# Substitutions in a minibinder against a cyclic nucleotide-binding domain protein

The target was a cyclic nucleotide-binding domain-containing protein from a Rhodospirillaceae bacterium.

Target sequence: MDMEQKSYSGGEIIFSEGDDGDSAFLVASGAVEISMMSEKGKEVLGTIKQGQMFGEMALISDKPRSATAAAASDTICILVPQIVFDSELKGSSALMQSLVINLIGHIRSLMGQLDDARKVPDVIFHRPTDHKTYTRDD

Starting binder sequence: SDIFDKLMGDLEILMSLLKIEKKAGNKGMVNILEFLIAVAVMLQALVLVPDLKFDPKSFNELMKKLEKAKTAEERRKLIEDYAEEEKKKQ

Backbone model:
Amino acid sequence: MDMEQKSYSGGEIIFSEGDDGDSAFLVASGAVEISMMSEKGKEVLGTIKQGQMFGEMALISDKPRSATAAAASDTICILVPQIVFDSELKGSSALMQSLVINLIGHIRSLMGQLDDARKVPDVIFHRPTDHKTYTRDD
Amino acid sequence: SDIFDKLMGDLEILMSLLKIEKKAGNKGMVNILEFLIAVAVMLQALVLVPDLKFDPKSFNELMKKLEKAKTAEERRKLIEDYAEEEKKKQ
């Protein structure tokens, strides 16, 4: 497996709210702060710790990034760069699509159970309801 | 331990799907599956050693061994040994 890795210095922006989502990330070391802008300014939604993934919506959706991700400290991430994930997933069988989506959900649920002591906000893990990954739509 | 065992179930499904999609040449799906395998395995290591720090080189070596392994028991042992070895480096 030849997954790409990138290093970030503390404070470095990994992606910004509104960017096109083109990669998913796994924190191998360090931490990532998730934030968004409101009319009252920057709101910190939580911190992604090692062993956790973020930006995974790029695996199952083409929606823009819903939040800003910034390294909270010196951080190393493993990336899966998107090569048109929407096209690749839609090109697989309906069974494969369903299995992958269910596996993502189950692993996300287990990640949340492990991280209860860490108090990570659940805002990033909302189920996408506005795309048709559960059916053939070609 | 319950989380570890549930992740073993997910890992075995993911490994089976990976073999199928590699044989079919579906590179995009292979990338997705390899990423999910990495997430599951890293979480399993953190269940065993909650403060484990990951070295990307040794973790990538583990991932290669897991793909070559043929049984859930072999994969369990590889993950357990990895977590113990990495803990000793800290």
């Amino acid at each position: 497996m030849d997954m790409e890795q990138k290093s970030y210095s503390g404070g470095e922006i990994i992606f910004s709210e509104g960017d096109d989502g083109d990669s998913a990330f796994l924190v191998a070391s360090g931490a990532v702060e998730i934030s968004m802008m409101s009319e009252k300014g920057k709101e910190v939604l939580g911190t992604i710790k090692q062993g956790q993934m973020f930006g995974e919506m790029a695996l199952i959706s083409d929606k823009p990034r819903s939040a800003t991700a910034a390294a909270a400290s010196d951080t190393i991430c493993i990336l899966v760069p998107q090569i048109v994930f929407d096209s690749e997933l839609k090109g697989s069988s309906a069974l494969m699509q369903s299995l992958v989506i269910n596996l993502i959900g189950h692993i996300r649920s287990l990640m949340g159970q492990l991280d209860d002591a860490r108090k990570v906000p659940d805002v990033i893990f909302h189920r996408p309801t506005d795309h048709k990954t559960y059916t053939r739509d070609d | 331990s319950d989380i570890f065992d549930k992740l073993m179930g997910d890992l075995e499904i993911l490994m089976s799907l990976l073999k199928i999609e590699k044989k079919a040449g579906n590179k995009g799906m292979v990338n997705i599956l390899e990423f999910l395998i990495a997430v599951a395995v890293m979480l399993q290591a953190l269940v065993l050693v909650p403060d484990l720090k990951f070295d990307p080189k040794s973790f990538n070596e583990l991932m290669k061994k897991l793909e070559k392994a043929k049984t859930a028991e072999e994969r369990r042992k590889l993950i357990e040994d990895y977590a113990e070895e990495e803990k000793k480096k800290q």

Every structure and binding outcome described here was computed, and none was measured.

## Leucine 43 to tyrosine and asparagine 60 to serine

The first variant changed the binder's leucine 43 to tyrosine and asparagine 60 to serine. Leu43, in helix 2, rested against target Met111, while Asn60, in helix 3, grazed target Met1. The pair was predicted to diminish binding. Tyr43 kept its partner, but helix 3 lost contacts with target Met1 and Gln5. Either substitution could have been responsible.

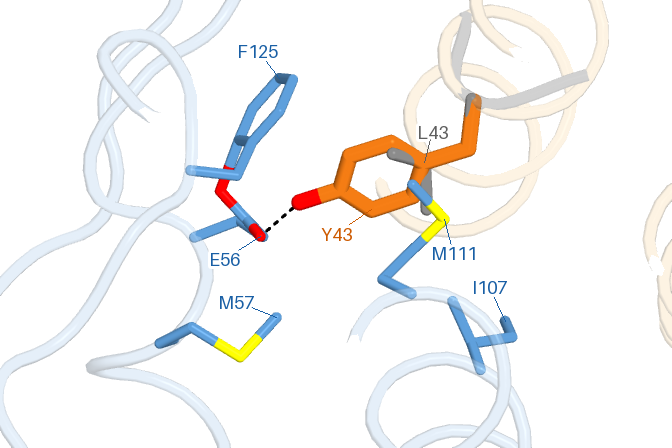
Leucine 43 to tyrosine, with the old side chain (gray) overlaid on the pose of the new (orange), near target Ile107 and Met111 (blue). These views use one predicted model apiece and draw its polar contacts as dashes; the text goes by what most predictions agree on, which may be fewer bonds.

## Methionine 29 to valine

The binder's Met29, in helix 2, touched target Leu89, Met96 and Val100. Changing it to valine left predicted binding about level, and the starting design remained the incumbent. Val29 reached only Met96, suggesting that methionine's extra contacts were dispensable.

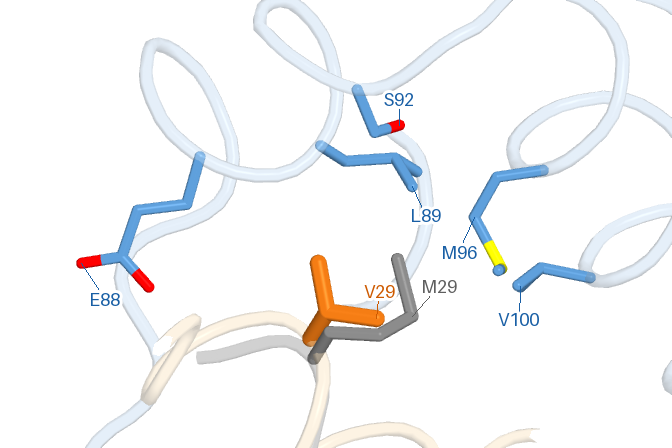
Methionine 29 to valine, beside target Leu89, Met96 and Val100.

## Asparagine 31 to glutamine

Nearby, binder Asn31 only brushed target Val80. Lengthening it to glutamine made no appreciable difference to predicted binding and was not adopted. Gln31 met target Val84, while gains and losses elsewhere may have cancelled out.

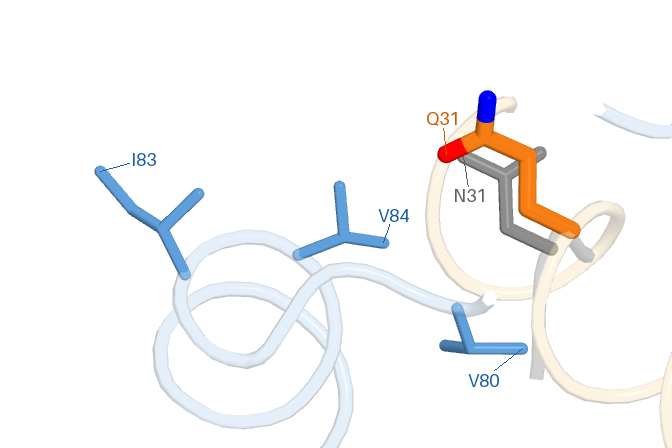
Asparagine 31 to glutamine, near target Val80, Ile83 and Val84.

## Phenylalanine 35 to serine

Phe35, in binder helix 2, nestled among target Ala24, Phe25, Leu26, Met53, Leu59 and Val80. Serine in its place was predicted to diminish binding. Ser35 merely skimmed target Val80 and Pro81, and the binder shifted. A small polar group probably could not fill the hydrophobic pocket vacated by the ring.

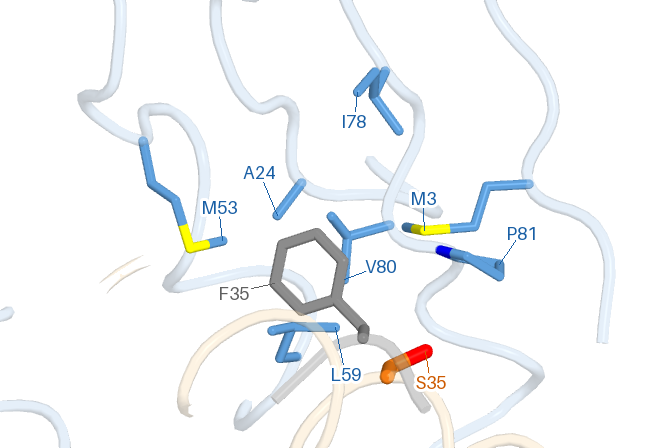
Phenylalanine 35 to serine, among target Ala24, Met53, Leu59 and Val80.

## Methionine 29 to tyrosine

Changing methionine 29 to tyrosine put a ring where the binder met target Leu89, Met96 and Val100. The prediction was for diminished binding. Yet Tyr29 retained those partners and added a hydrogen bond to target Ser92. The contacts did not explain the loss, though accommodating a rigid ring with a polar tip may have been costly.

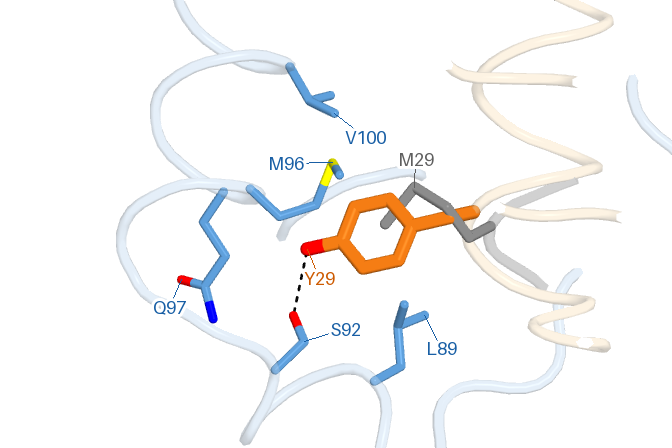
Methionine 29 to tyrosine, with target Leu89, Ser92, Met96 and Val100.

## Leucine 43 to valine

Binder Leu43, the neighbour of target Met111, was next shortened to valine. This was predicted to diminish binding. Val43 still touched Met111, but binder Phe35 lost target Leu26 and binder Met42 lost target Ala28. Leucine's shape may have seated the helix better, and valine is also less suited to helices.

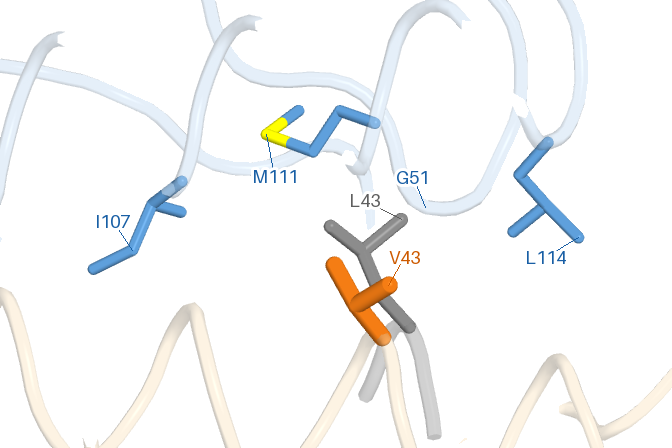
Leucine 43 to valine, near target Ile107, Met111 and Leu114.

## Leucine 7 to histidine

In binder helix 1, Leu7 lay against target Leu110. With histidine there, predicted binding diminished. His7 touched both His106 and Leu110 of the target, but the binder moved, and its Ile3 and Lys6 lost their contacts. The polar ring apparently disturbed the fit between the helices.

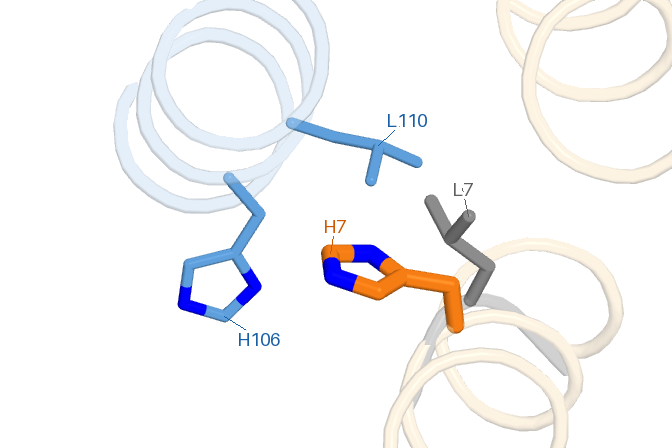
Leucine 7 to histidine, near target His106 and Leu110, with the old binder overlaid on the new pose.

## Phenylalanine 35 to glutamine and lysine 53 to phenylalanine

This variant changed the binder's pocket-filling phenylalanine 35 to glutamine and its lysine 53 to phenylalanine, at a loop position that grazed target Gln50. Together they were predicted to diminish binding sharply. No reliable complex emerged. Given the serine result, losing the ring at 35 was the likelier cause, although the substitutions were not separated.

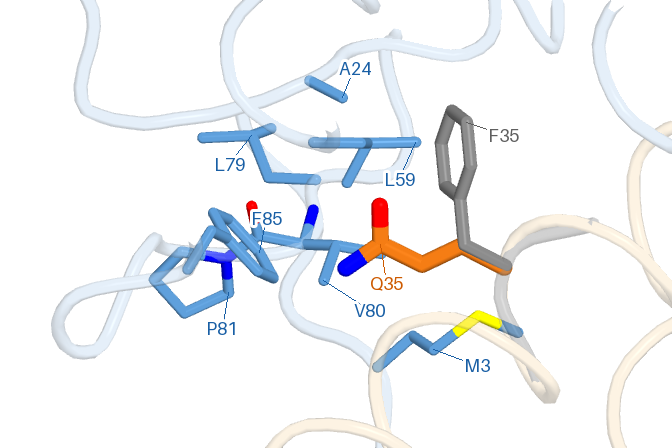
Phenylalanine 35 to glutamine, overlaid on the earlier pose near target Ala24, Leu59 and Val80.

## Methionine 29 to arginine

Arginine was then tried in place of binder Met29, facing target Leu89, Met96 and Val100. Predicted binding diminished greatly, and the binder could not be placed with confidence. A charge was presumably harder for this oily patch to accept than tyrosine, whereas nonpolar valine had been tolerated.

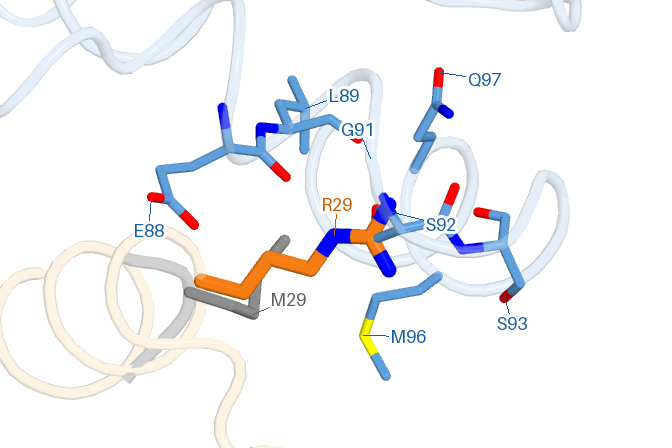
Methionine 29 to arginine, overlaid on the earlier pose beside target Leu89, Ser92 and Met96.

## Serine 1 to aspartate

The binder's terminal Ser1 had no lasting contact with the target. Aspartate there left predicted binding essentially unchanged, so the incumbent stayed. Asp1 found no partner either, which probably explained the indifference.

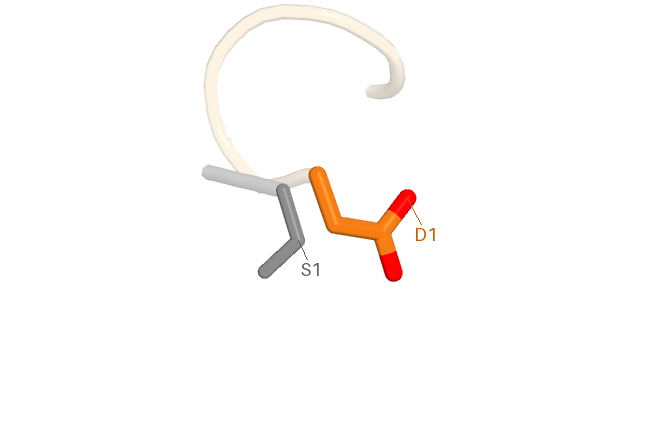
Serine 1 to aspartate, with no target residue close enough to draw.

## Isoleucine 3 to methionine and lysine 64 to asparagine

Next came isoleucine 3 to methionine with lysine 64 to asparagine. Binder Ile3 leaned on target Gln113 and Leu114, while Lys64 scarcely reached target Met1. The combination was predicted to diminish binding. Its modelled arrangement was too uncertain to reveal contacts or assign blame.

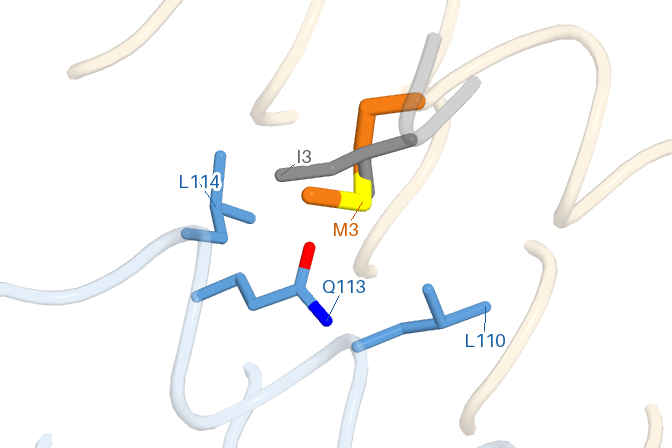
Isoleucine 3 to methionine, near target Leu110, Gln113 and Leu114.

## Methionine 29 to leucine and glutamate 34 to lysine

In binder helix 2, methionine 29 to leucine was paired with glutamate 34 to lysine. Met29 occupied the patch around target Met96, and Glu34 touched target Met1. This variant was predicted to boost binding greatly and became the incumbent, carrying both substitutions forward.

Leu29 contacted Met96, while Lys34 formed a salt bridge with target Asp2. Reversing a negative charge near an aspartate plausibly helped, and leucine kept position 29 nonpolar while suiting the helix. Neither was tested alone, so the credit could not be divided.

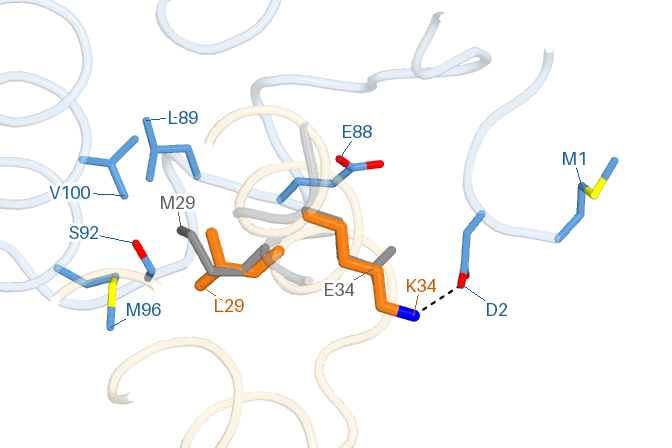
Methionine 29 to leucine and glutamate 34 to lysine, with target Met1, Asp2, Leu89 and Met96.

## Leucine 17 to aspartate and valine 39 to threonine

The following variant changed leucine 17 to aspartate and valine 39 to threonine. Binder Leu17 had met target Met96 and Leu99, and Val39 had met target Leu26 and Met53. Binding was predicted to diminish steeply, with no dependable pose. Both substitutions brought polar groups to hydrophobic surfaces, so either may have hurt.

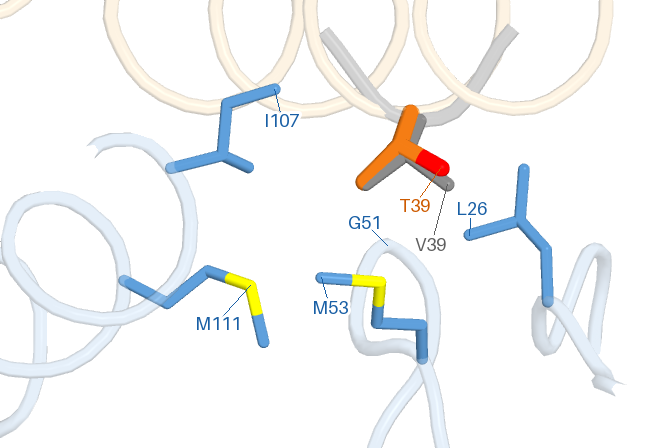
Valine 39 to threonine, near target Leu26, Met53 and Ile107.

## Leucine 46 to lysine

Late in binder helix 2, Leu46 rested on target Gln50. Lysine here was predicted to diminish binding severely. That happened even though Lys46 hydrogen-bonded to the Gln50 backbone and touched target Leu114. Partly removing its charge from water may have cost more than the bond repaid.

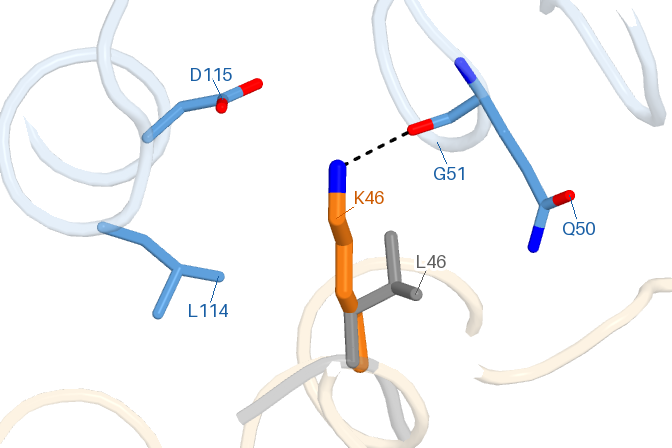
Leucine 46 to lysine, with target Gln50, Leu114 and Asp115.

## Leucine 7 to arginine and asparagine 31 to glutamine

Leucine 7 to arginine was combined with asparagine 31 to glutamine. Binder Leu7 adjoined target Leu110, while Asn31 lightly touched target Met1, Asp2 and Val80. The result was greatly diminished predicted binding and no trustworthy complex. Suspicion fell on arginine, since in the starting design Gln31 had been neutral and a polar residue at 7 unfavorable.

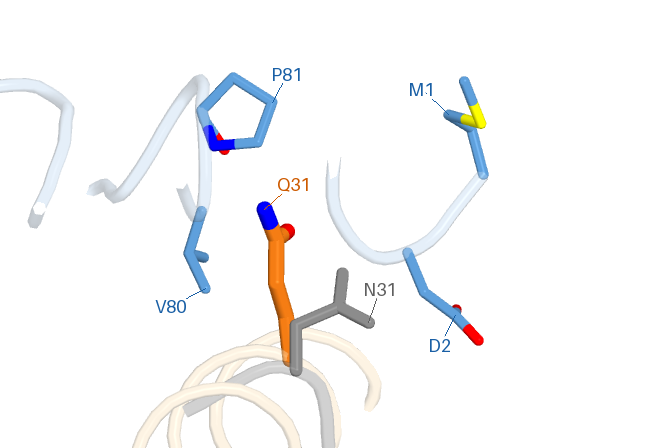
Asparagine 31 to glutamine, overlaid on the earlier pose near target Met1, Asp2 and Val80.

## Proline 50 to phenylalanine

In the loop after binder helix 2, Pro50 made glancing contact with target Gln50 and Arg118. Phenylalanine was predicted to boost binding, and it joined the incumbent. The backbones of binder Leu46, Val49 and Phe50 now hydrogen-bonded to Arg118, and binder Leu52 settled against Gln50. Removing proline's constraint may have let the loop turn its carbonyls toward the arginine, so the ring itself was not necessarily the cause.

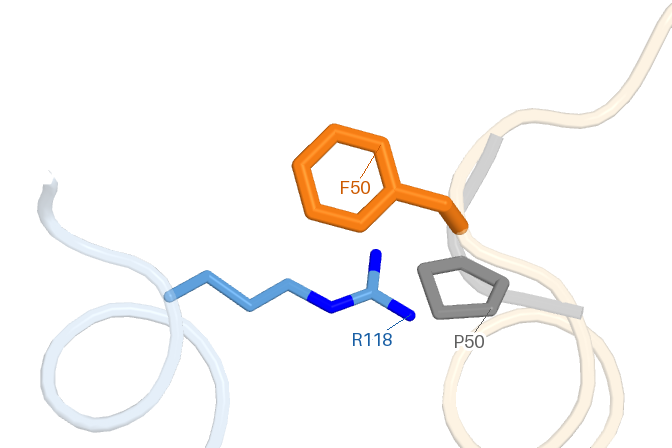
Proline 50 to phenylalanine, beside target Arg118.

## Lysine 64 to glutamate

Lys64, in binder helix 3, had no persistent target partner in this incumbent. Switching it to glutamate was predicted to boost binding, and the substitution was kept. Glu64 had no steady partner either, so contacts offered no explanation. Longer-range electrostatics or helix stability might have contributed.

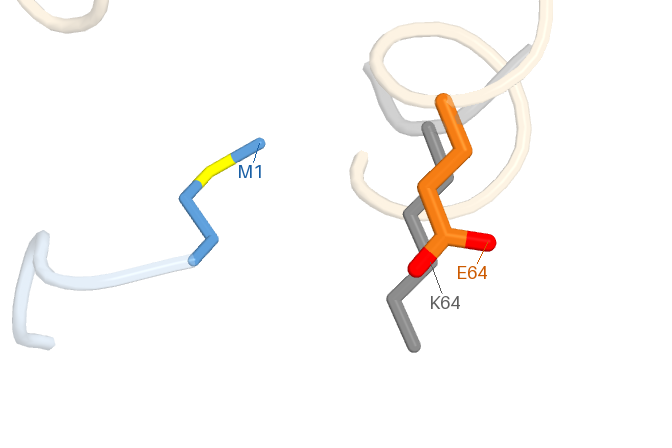
Lysine 64 to glutamate, with target Met1.

## Aspartate 10 to asparagine

Asp10, in binder helix 1, touched target Leu103 and His106 and hydrogen-bonded to the histidine. Its neutral counterpart, asparagine, was predicted to diminish binding drastically. Asn10 nevertheless preserved those contacts, including the hydrogen bond. The negative charge may therefore have mattered, perhaps by strengthening the interaction with His106.

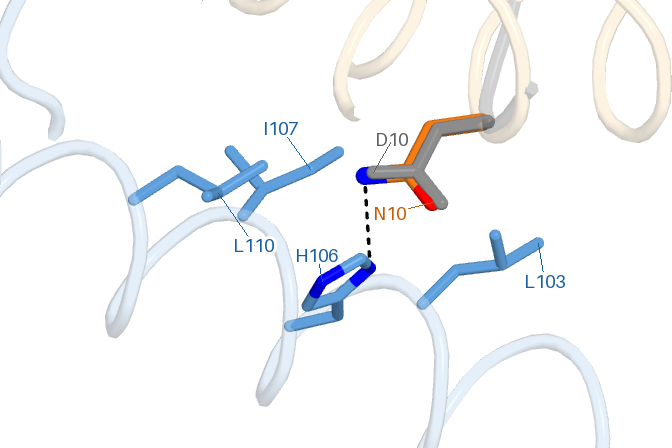
Aspartate 10 to asparagine, near target Leu103 and His106.

## Methionine 42 to asparagine

Met42, in binder helix 2, lay across the target's strands at Leu26, Ala28 and Gly51. Asparagine there greatly diminished predicted binding, leaving the binder's placement uncertain. A short amide probably lacked both the reach and the nonpolar surface to cover this patch.

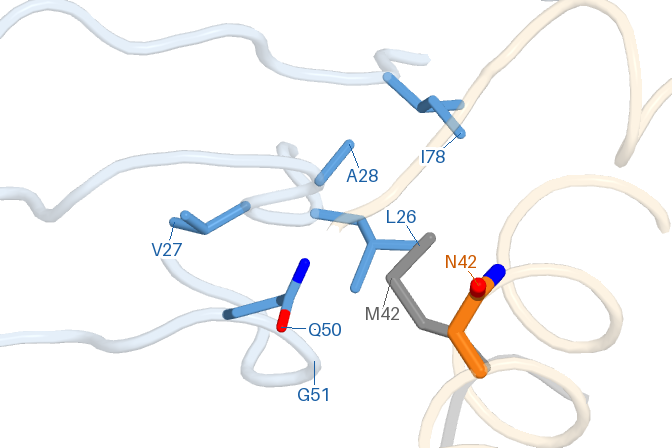
Methionine 42 to asparagine, overlaid on the earlier pose near target Leu26, Ala28 and Gly51.

## The resulting design and what the predictions favored

The best design combined methionine 29 to leucine, glutamate 34 to lysine, proline 50 to phenylalanine and lysine 64 to glutamate. Together these were predicted to boost binding greatly over the start, with a confidently modelled interface.

Final binder sequence: SDIFDKLMGDLEILMSLLKIEKKAGNKGLVNILKFLIAVAVMLQALVLVFDLKFDPKSFNELMEKLEKAKTAEERRKLIEDYAEEEKKKQ

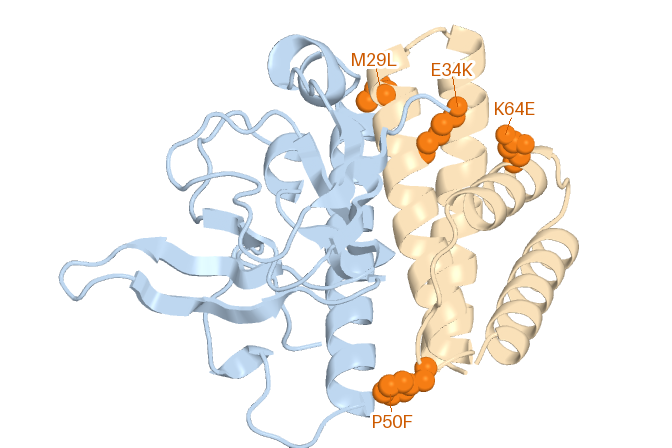
The final complex, with the target pale blue, the binder pale orange and the substituted side chains as orange spheres.

The predictions favored a largely hydrophobic binder face. Phe35, Val39 and Met42 covered the target's strands around Leu26, with an aromatic ring preferred at 35 and a long nonpolar chain at 42. Binder leucines 7, 17 and 43 met the target's helical surface at Leu110, Met96 and Met111, while leucine also suited binder positions 29 and 46.

Around that face, the favored binder had a negative Asp10 beside target His106, a loop offering its backbone to target Arg118, and glutamate at 64. Lys34 belonged to a favorable pair, although in the final model it lay against target Met1 and Met3 without the earlier salt bridge.

Above all, the predictions argued against putting polar or charged side chains into the hydrophobic face, even when they gained a hydrogen bond, and against shrinking Leu43 or neutralizing Asp10.